# Substitutions in a minibinder against human acylglycerol kinase

The target was the DAGKc domain of human mitochondrial acylglycerol kinase.

Target sequence: AQVKKATVFLNPAACKGKARTLFEKNAAPILHLSGMDVTIVKTDYEGQAKKLLELMENTDVIIVAGGDGTLQEVVTGVLRRTDEATFSKIPIGFIPLGETSSLSHTLFAESGNKVQHITDATLAIVKGETVPLDVLQIKGEK

Starting binder sequence: SPARVRRLRRRLRRAAAHPETDPERIFAMWREGARRLREAFGISREENADVLTEFVRRQGPAFSRMSLFERFINFNRFALARLSQ

Here is the predicted structure of the unmutated complex.
Amino acid sequence: AQVKKATVFLNPAACKGKARTLFEKNAAPILHLSGMDVTIVKTDYEGQAKKLLELMENTDVIIVAGGDGTLQEVVTGVLRRTDEATFSKIPIGFIPLGETSSLSHTLFAESGNKVQHITDATLAIVKGETVPLDVLQIKGEK
Amino acid sequence: SPARVRRLRRRLRRAAAHPETDPERIFAMWREGARRLREAFGISREENADVLTEFVRRQGPAFSRMSLFERFINFNRFALARLSQ
């Protein structure tokens, strides 16, 4: 039996500290129901995700739950691995929990709209709408 | 196959009669349940994800209020009914 192992990097400080609750309530259950073996790594400080990615064990999919900064840290961490050529083939999914433009700020003010965005992003990941790191490198790293 | 579907329905009825509270055992049941659905109905992971998407959307906010075991049971009941049509 094949079980997809998912490793989630969660920045609980995102969205004014609400990211942990939003993820655990609305995204994690969907990942479990899809049949994934889910490991959640909560980051404590800036730069930690980068270091954890440098050292982590293999996984079938990496999921970033946070903002663009967390995604950048994860990408950087993978690129610094000694086995980067292999590790970069792992698909990466993104659940946007960070604050963004004033339009995004307006959307986040509506609790139902934000929850729907989280569940939609999570369902897309479950359906395999993820990208390899190689594709993310084309879009730039900062 | 009809026989696999009947066995899956029986397994689900039995599981519902004996609720599980240990999260790790429930997670294992979720993974095995997803596999059994795919085998019983001959569907792909993509098709299984479509059924999950439909279930989550029908539940709306209520999905987050179910216990872990209730989510497992209710999804599998929904999937059996949905895929048997």

All structures and changes in binding were computed, and none was checked by experiment.

## 1. Mutant R71K

Here R71K greatly raised predicted binding, and the mutant became the incumbent. The starting binder could not be placed reliably on the target. In the mutant, Lys71 in helix 5 hydrogen-bonded to the backbone of target Lys25 and rested against target Pro29. With no dependable earlier structure to compare, the advantage of lysine over arginine remained unexplained.

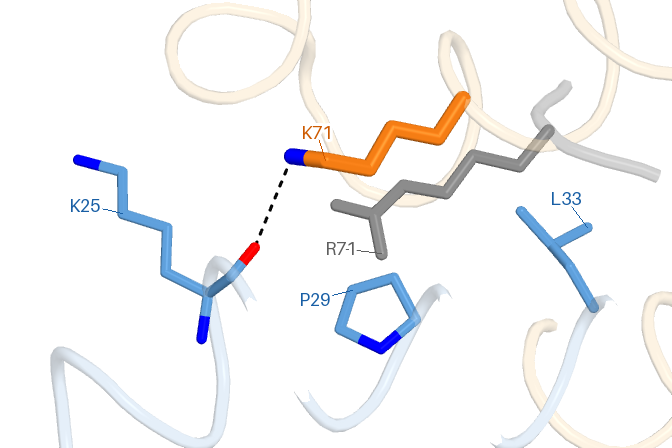
R71K is shown with the old side chain in gray, the new one in orange, and target Lys25, Pro29 and Leu33 in blue. Here and below, any dashes link polar atoms that lie close in one sampled model; the text counts only contacts that most of the models share.

## 2. Mutant T53E/L68V

Modelled with the target, T53E/L68V appeared to be a weaker binder and was discarded. In helix 3, Glu53 kept the threonine's contact with target Leu123 and added a salt bridge to target Lys127. In helix 5, Leu68 had grazed target Glu24 and Pro29, whereas valine grazed only Glu24. Binder Ala49 also lost contact with target Val126 and Lys127. Neither substitution could be blamed alone.

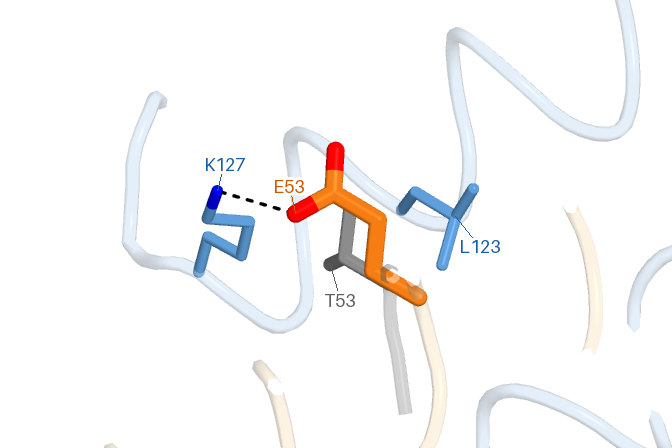
T53E is shown beside target Leu123 and Lys127.

## 3. Mutant E46R

E46R made for a worse predicted binder and was not kept. Glu46 in helix 3 had no stable target contact. Arginine formed a salt bridge with target Glu129 but also lay against the positively charged target Lys127, and binder Lys71 lost its hydrogen bond. These costs may have outweighed the new ion pair.

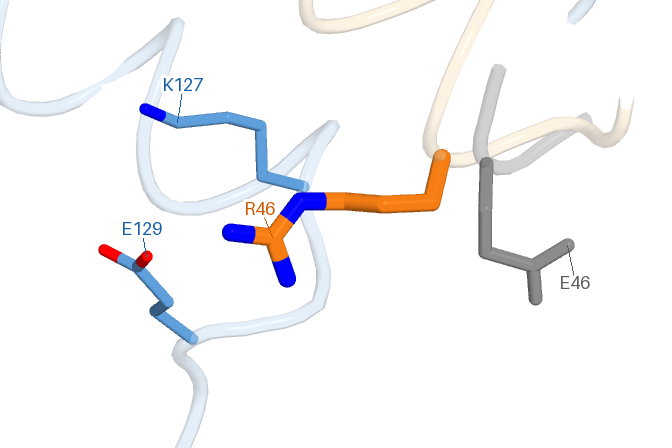
E46R is shown with target Lys127 and Glu129.

## 4. Mutant W30Y/K71Y

Computed affinity increased following W30Y/K71Y, and both substitutions were carried forward. In helix 2, Trp30 had covered target Pro29, His32 and Leu33, while the smaller tyrosine retained His32 and Leu33. Binder Tyr71 preserved the lysine's contacts with target Pro29 and the Lys25 backbone. An aromatic ring can stack favorably on proline, but the gain could not be assigned to either substitution separately.

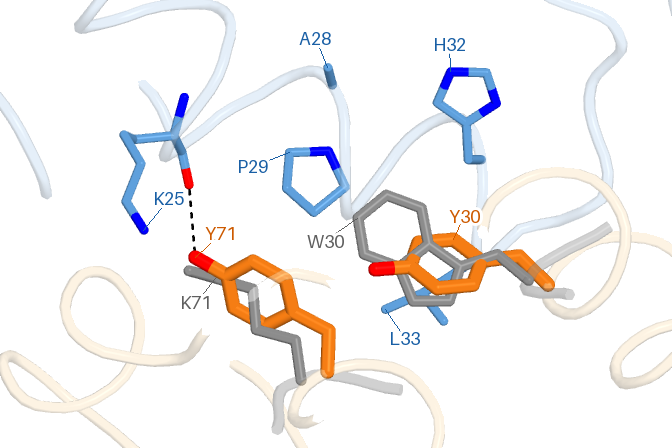
W30Y/K71Y is shown with target Lys25, Ala28, Pro29, His32 and Leu33.

## 5. Mutant F27S

With F27S, predicted binding weakened sharply, and the incumbent stayed. Phe27 in helix 2 had lain against target His32, which serine scarcely reached. The salt bridges from binder Asp50 to target Lys127 and from binder Arg57 to target Asp120 also disappeared. Losing the contact with the histidine, with nothing to replace it, probably contributed.

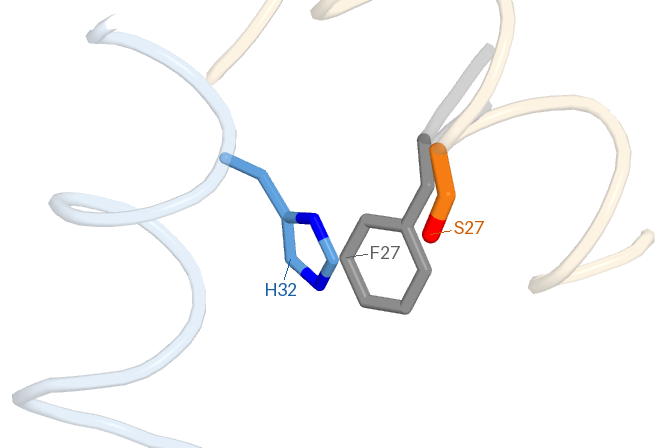
F27S is shown next to target His32.

## 6. Mutant L52Y

Here L52Y greatly lowered predicted binding and was rejected. Leu52 in helix 3 had nestled among target Ile30, Leu33 and Ser34. Tyrosine exchanged Ser34 for target Pro29 and hydrogen-bonded to the backbone of target Lys25. The binder shifted, and its Tyr30 left target His32 and Leu33, suggesting that the larger ring did not fit the leucine's site.

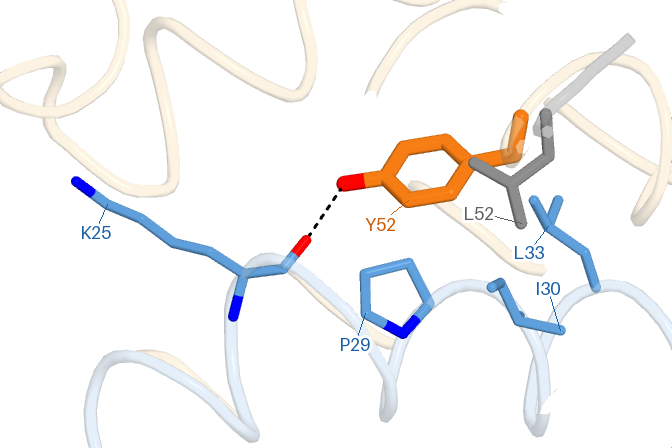
L52Y is shown with target Lys25, Pro29, Ile30 and Leu33, with the old binder superimposed on the new pose.

## 7. Mutant S64E

The modelled S64E mutant seemed little different as a binder, so the incumbent was retained. Ser64 in helix 4 had hydrogen-bonded to target Asn26, whereas glutamate only brushed target Lys25 and Val115. The salt bridges of binder Asp50 and Arg57 were lost, but binder Phe27 gained contact with target Ala28 and Pro29, perhaps in compensation.

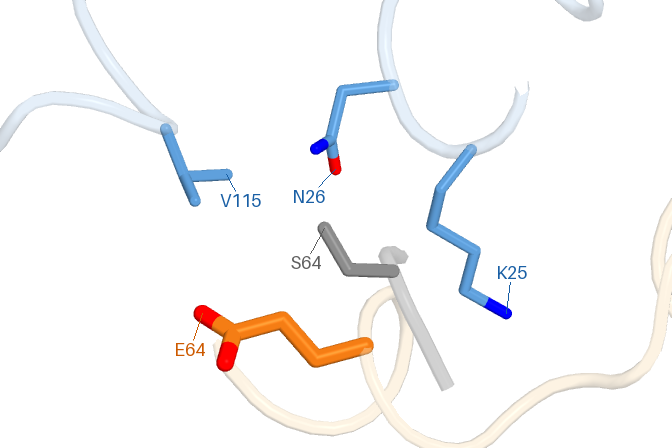
S64E is shown with target Lys25, Asn26 and Val115.

## 8. Mutant R57I/F75V

R57I/F75V made for a much worse predicted binder and was dropped. In helix 3, Ile57 gave up the arginine's salt bridge to target Asp120 and found no lasting partner. In helix 5, Val75 still touched target Leu33, as phenylalanine had. Because the same bridge had vanished harmlessly in S64E, the smaller side chain at position 75 was a plausible cause, although it was not isolated.

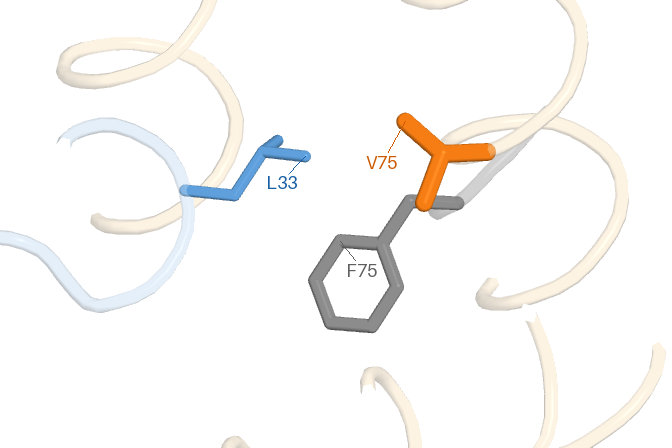
F75V is shown beside target Leu33.

## 9. Mutant F27S/Y30Q

Computed affinity was roughly maintained following F27S/Y30Q, and the incumbent stood. This time binder Ser27 both contacted target His32 and hydrogen-bonded to it, while binder Gln30 kept the tyrosine's contacts with target His32 and Leu33. Since F27S alone had fared so poorly, Y30Q evidently offset it, possibly by letting serine engage the histidine. The salt bridges of binder Asp50 and Arg57 were absent from both mutants and so could not explain the difference.

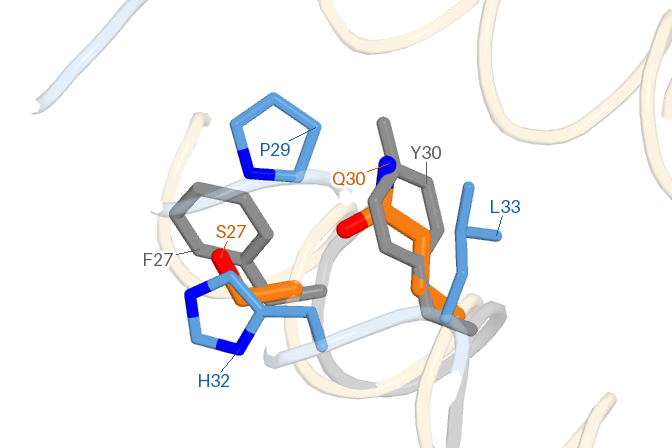
F27S/Y30Q is shown with target Pro29, His32 and Leu33.

## 10. Mutant L52A

With L52A, predicted binding weakened greatly, and leucine was kept. Alanine abandoned target Ile30, Leu33 and Ser34 and merely skimmed target Leu123. Binder Ser64 and Tyr71 lost their hydrogen bonds as well. Together with L52Y, this suggested a site with a narrow size preference, underfilled by alanine and crowded by tyrosine.

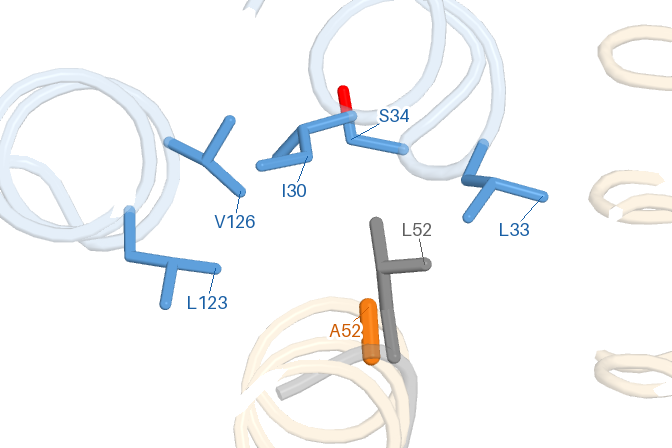
L52A is shown with target Ile30, Leu33, Ser34, Leu123 and Val126.

## 11. Mutant Y71W

Here Y71W kept predicted binding about steady and was not adopted. Tryptophan lost the tyrosine's hydrogen bond to the backbone of target Lys25, but extended from target Pro29 onto Ile30 and Leu33. Broader nonpolar contact may have balanced the missing bond.

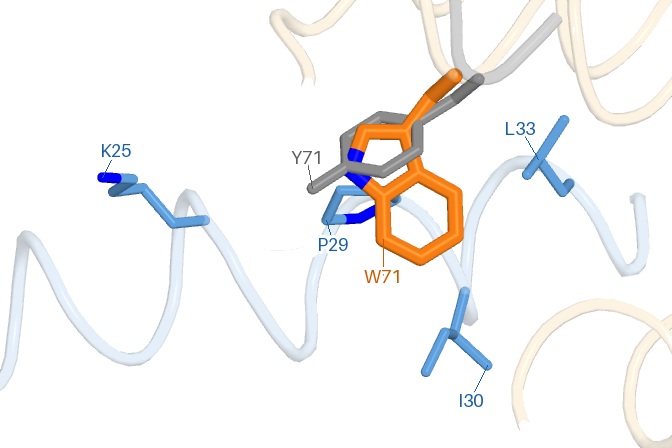
Y71W is shown with target Lys25, Pro29, Ile30 and Leu33.

## 12. Mutant R4L/T53V

In the model, R4L/T53V seemed to bind about as well as the incumbent, which remained in place. Position 4 in helix 1 made no persistent target contact as either residue. Binder Val53, similar in shape to threonine, stayed against target Leu123 and also reached Lys127. The threonine hydroxyl therefore appeared dispensable.

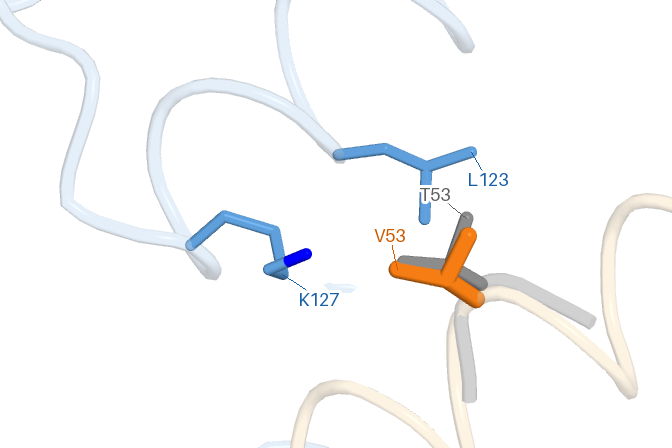
T53V is shown beside target Leu123 and Lys127.

## 13. Mutant F75I

F75I made for a slightly worse predicted binder and was set aside. Like phenylalanine, isoleucine contacted target Leu33, but the binder moved and its Arg45 lost a hydrogen bond to the backbone of target Gln2. The aromatic ring may have seated the binder better than a smaller branched side chain could, a reading consistent with R57I/F75V.

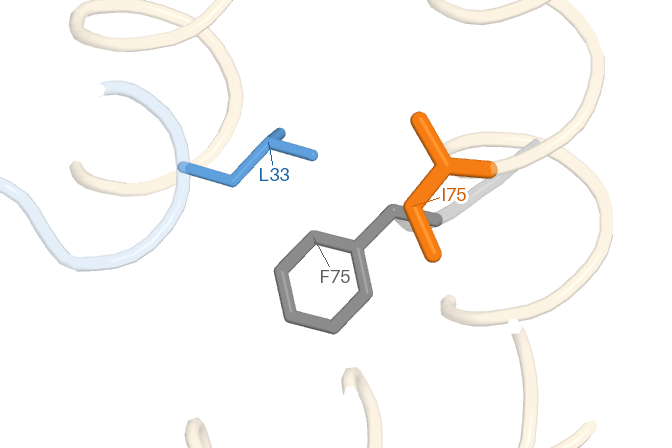
F75I is shown next to target Leu33.

## 14. Mutant S64M

Computed affinity decreased following S64M, so serine stayed. Methionine replaced the hydrogen bond to target Asn26 with packing against Asn26 and Val115. Loss of that bond was an unlikely sole cause, since S64E had tolerated it. More distant changes may have mattered, as binder Arg45 left the backbone of target Gln2 and approached the like charge of target Lys4.

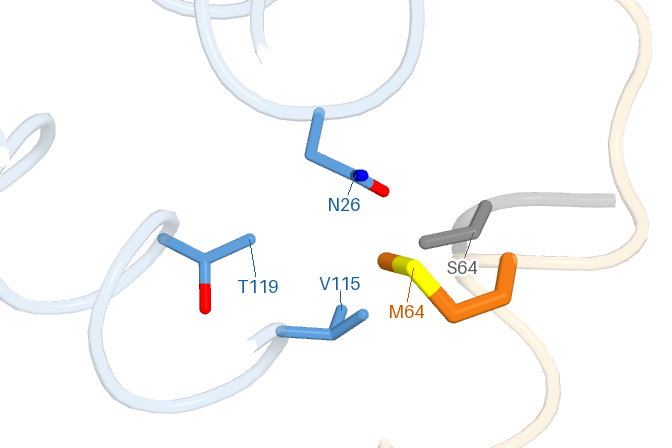
S64M is shown with target Asn26, Val115 and Thr119.

## 15. Mutant F63Y

With F63Y, predicted binding improved, and the mutant became the incumbent. Phe63 in helix 4 had leaned on target Ile30. Tyrosine instead lay against target Asn26, Val115 and Thr119 and hydrogen-bonded to the Asn26 backbone. The added hydroxyl probably anchored the ring in this partly polar site. Elsewhere, binder Arg31 gained a hydrogen bond to target His32, while binder Asp50 lost its salt bridge.

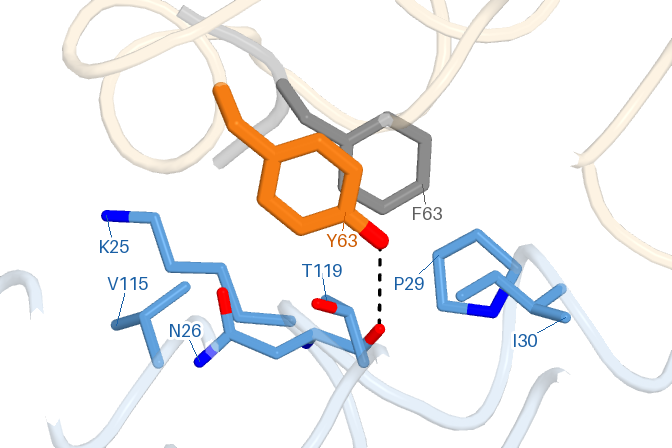
F63Y is shown with target Lys25, Asn26, Pro29, Ile30, Val115 and Thr119.

## 16. Mutant F27N/S64I

Here F27N/S64I sharply lowered predicted binding and was rejected. Binder Phe27 had spanned target Ala28, Pro29 and His32, whereas asparagine held only His32, albeit with a hydrogen bond. Binder Arg31 lost its own hold on that histidine. Binder Ile64 kept the hydrogen bond that the serine's backbone now made to target Lys25. Either the missing ring or a bulky nonpolar residue at position 64, as in S64M, could have contributed.

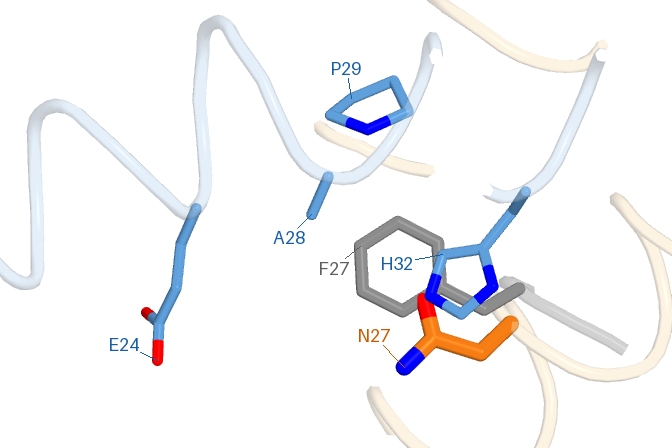
F27N is shown with target Glu24, Ala28, Pro29 and His32.

## 17. Mutant R31N/V56T

The modelled R31N/V56T mutant seemed essentially unchanged as a binder and was not carried forward. In helix 2, Asn31 preserved the arginine's interactions with target His32 and added a hydrogen bond to the backbone of target Met36. In helix 3, Thr56 kept the valine's contacts with target Thr119 and Leu123 but lost Ile30. Binder Arg57 also lost its salt bridge. Gains and losses may have cancelled.

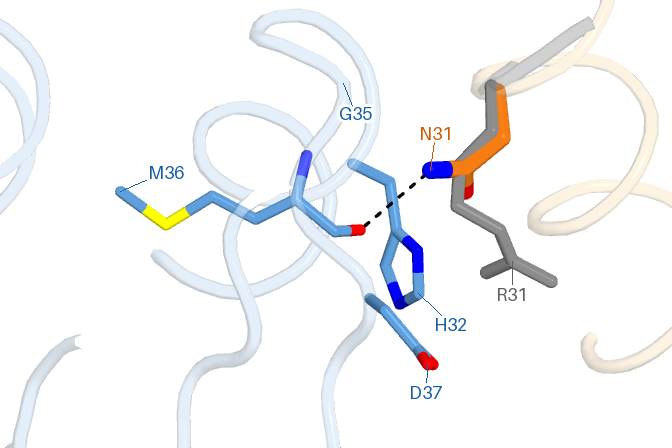
R31N is shown with target His32, Gly35, Met36 and Asp37.

## The final design

The best design was mutant 15, which carried W30Y/F63Y/R71Y relative to the start, position 71 having passed through lysine. It was predicted to bind far better than the starting design, through a confidently modelled interface.

Final binder sequence: SPARVRRLRRRLRRAAAHPETDPERIFAMYREGARRLREAFGISREENADVLTEFVRRQGPAYSRMSLFEYFINFNRFALARLSQ

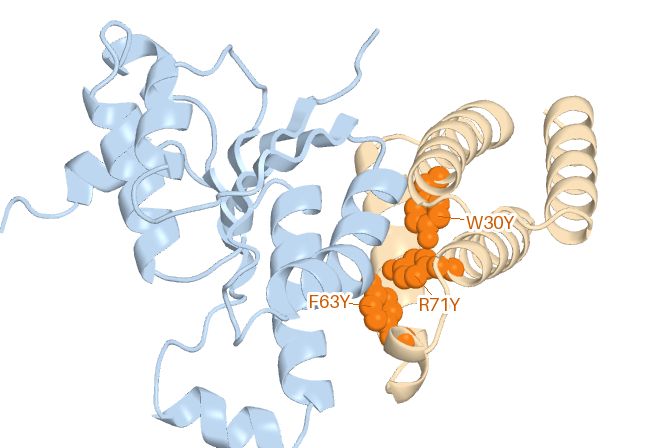
The final complex is shown with the target in pale blue, the binder in pale orange, and side chains differing from the start as orange spheres.

## What the predictions favored

The predictions favored nonpolar coverage of the target helix bearing Pro29, Ile30 and Leu33. Binder position 52 suited leucine and tolerated neither alanine nor tyrosine. Position 71 accepted tyrosine or tryptophan, and position 75 did best with phenylalanine. Compact threonine or valine at binder positions 53 and 56 served against target Leu123.

Around this patch, the models favored tyrosine at binder position 63, bonded to the backbone of target Asn26, and serine or glutamate over methionine at position 64. Target His32 was engaged by binder Phe27, Tyr30 and a hydrogen-bonding side chain at position 31. A polar replacement for Phe27 was tolerated only as serine paired with Gln30.

Salt bridges appeared less decisive, since those of binder Asp50 and Arg57 could be lost without a net penalty, and the mutants with new ones at positions 46 and 53 fared worse. The predictions argued mainly against resizing binder Leu52, removing the ring at position 27 or 75 without compensation, and placing arginine at position 46 beside target Lys127.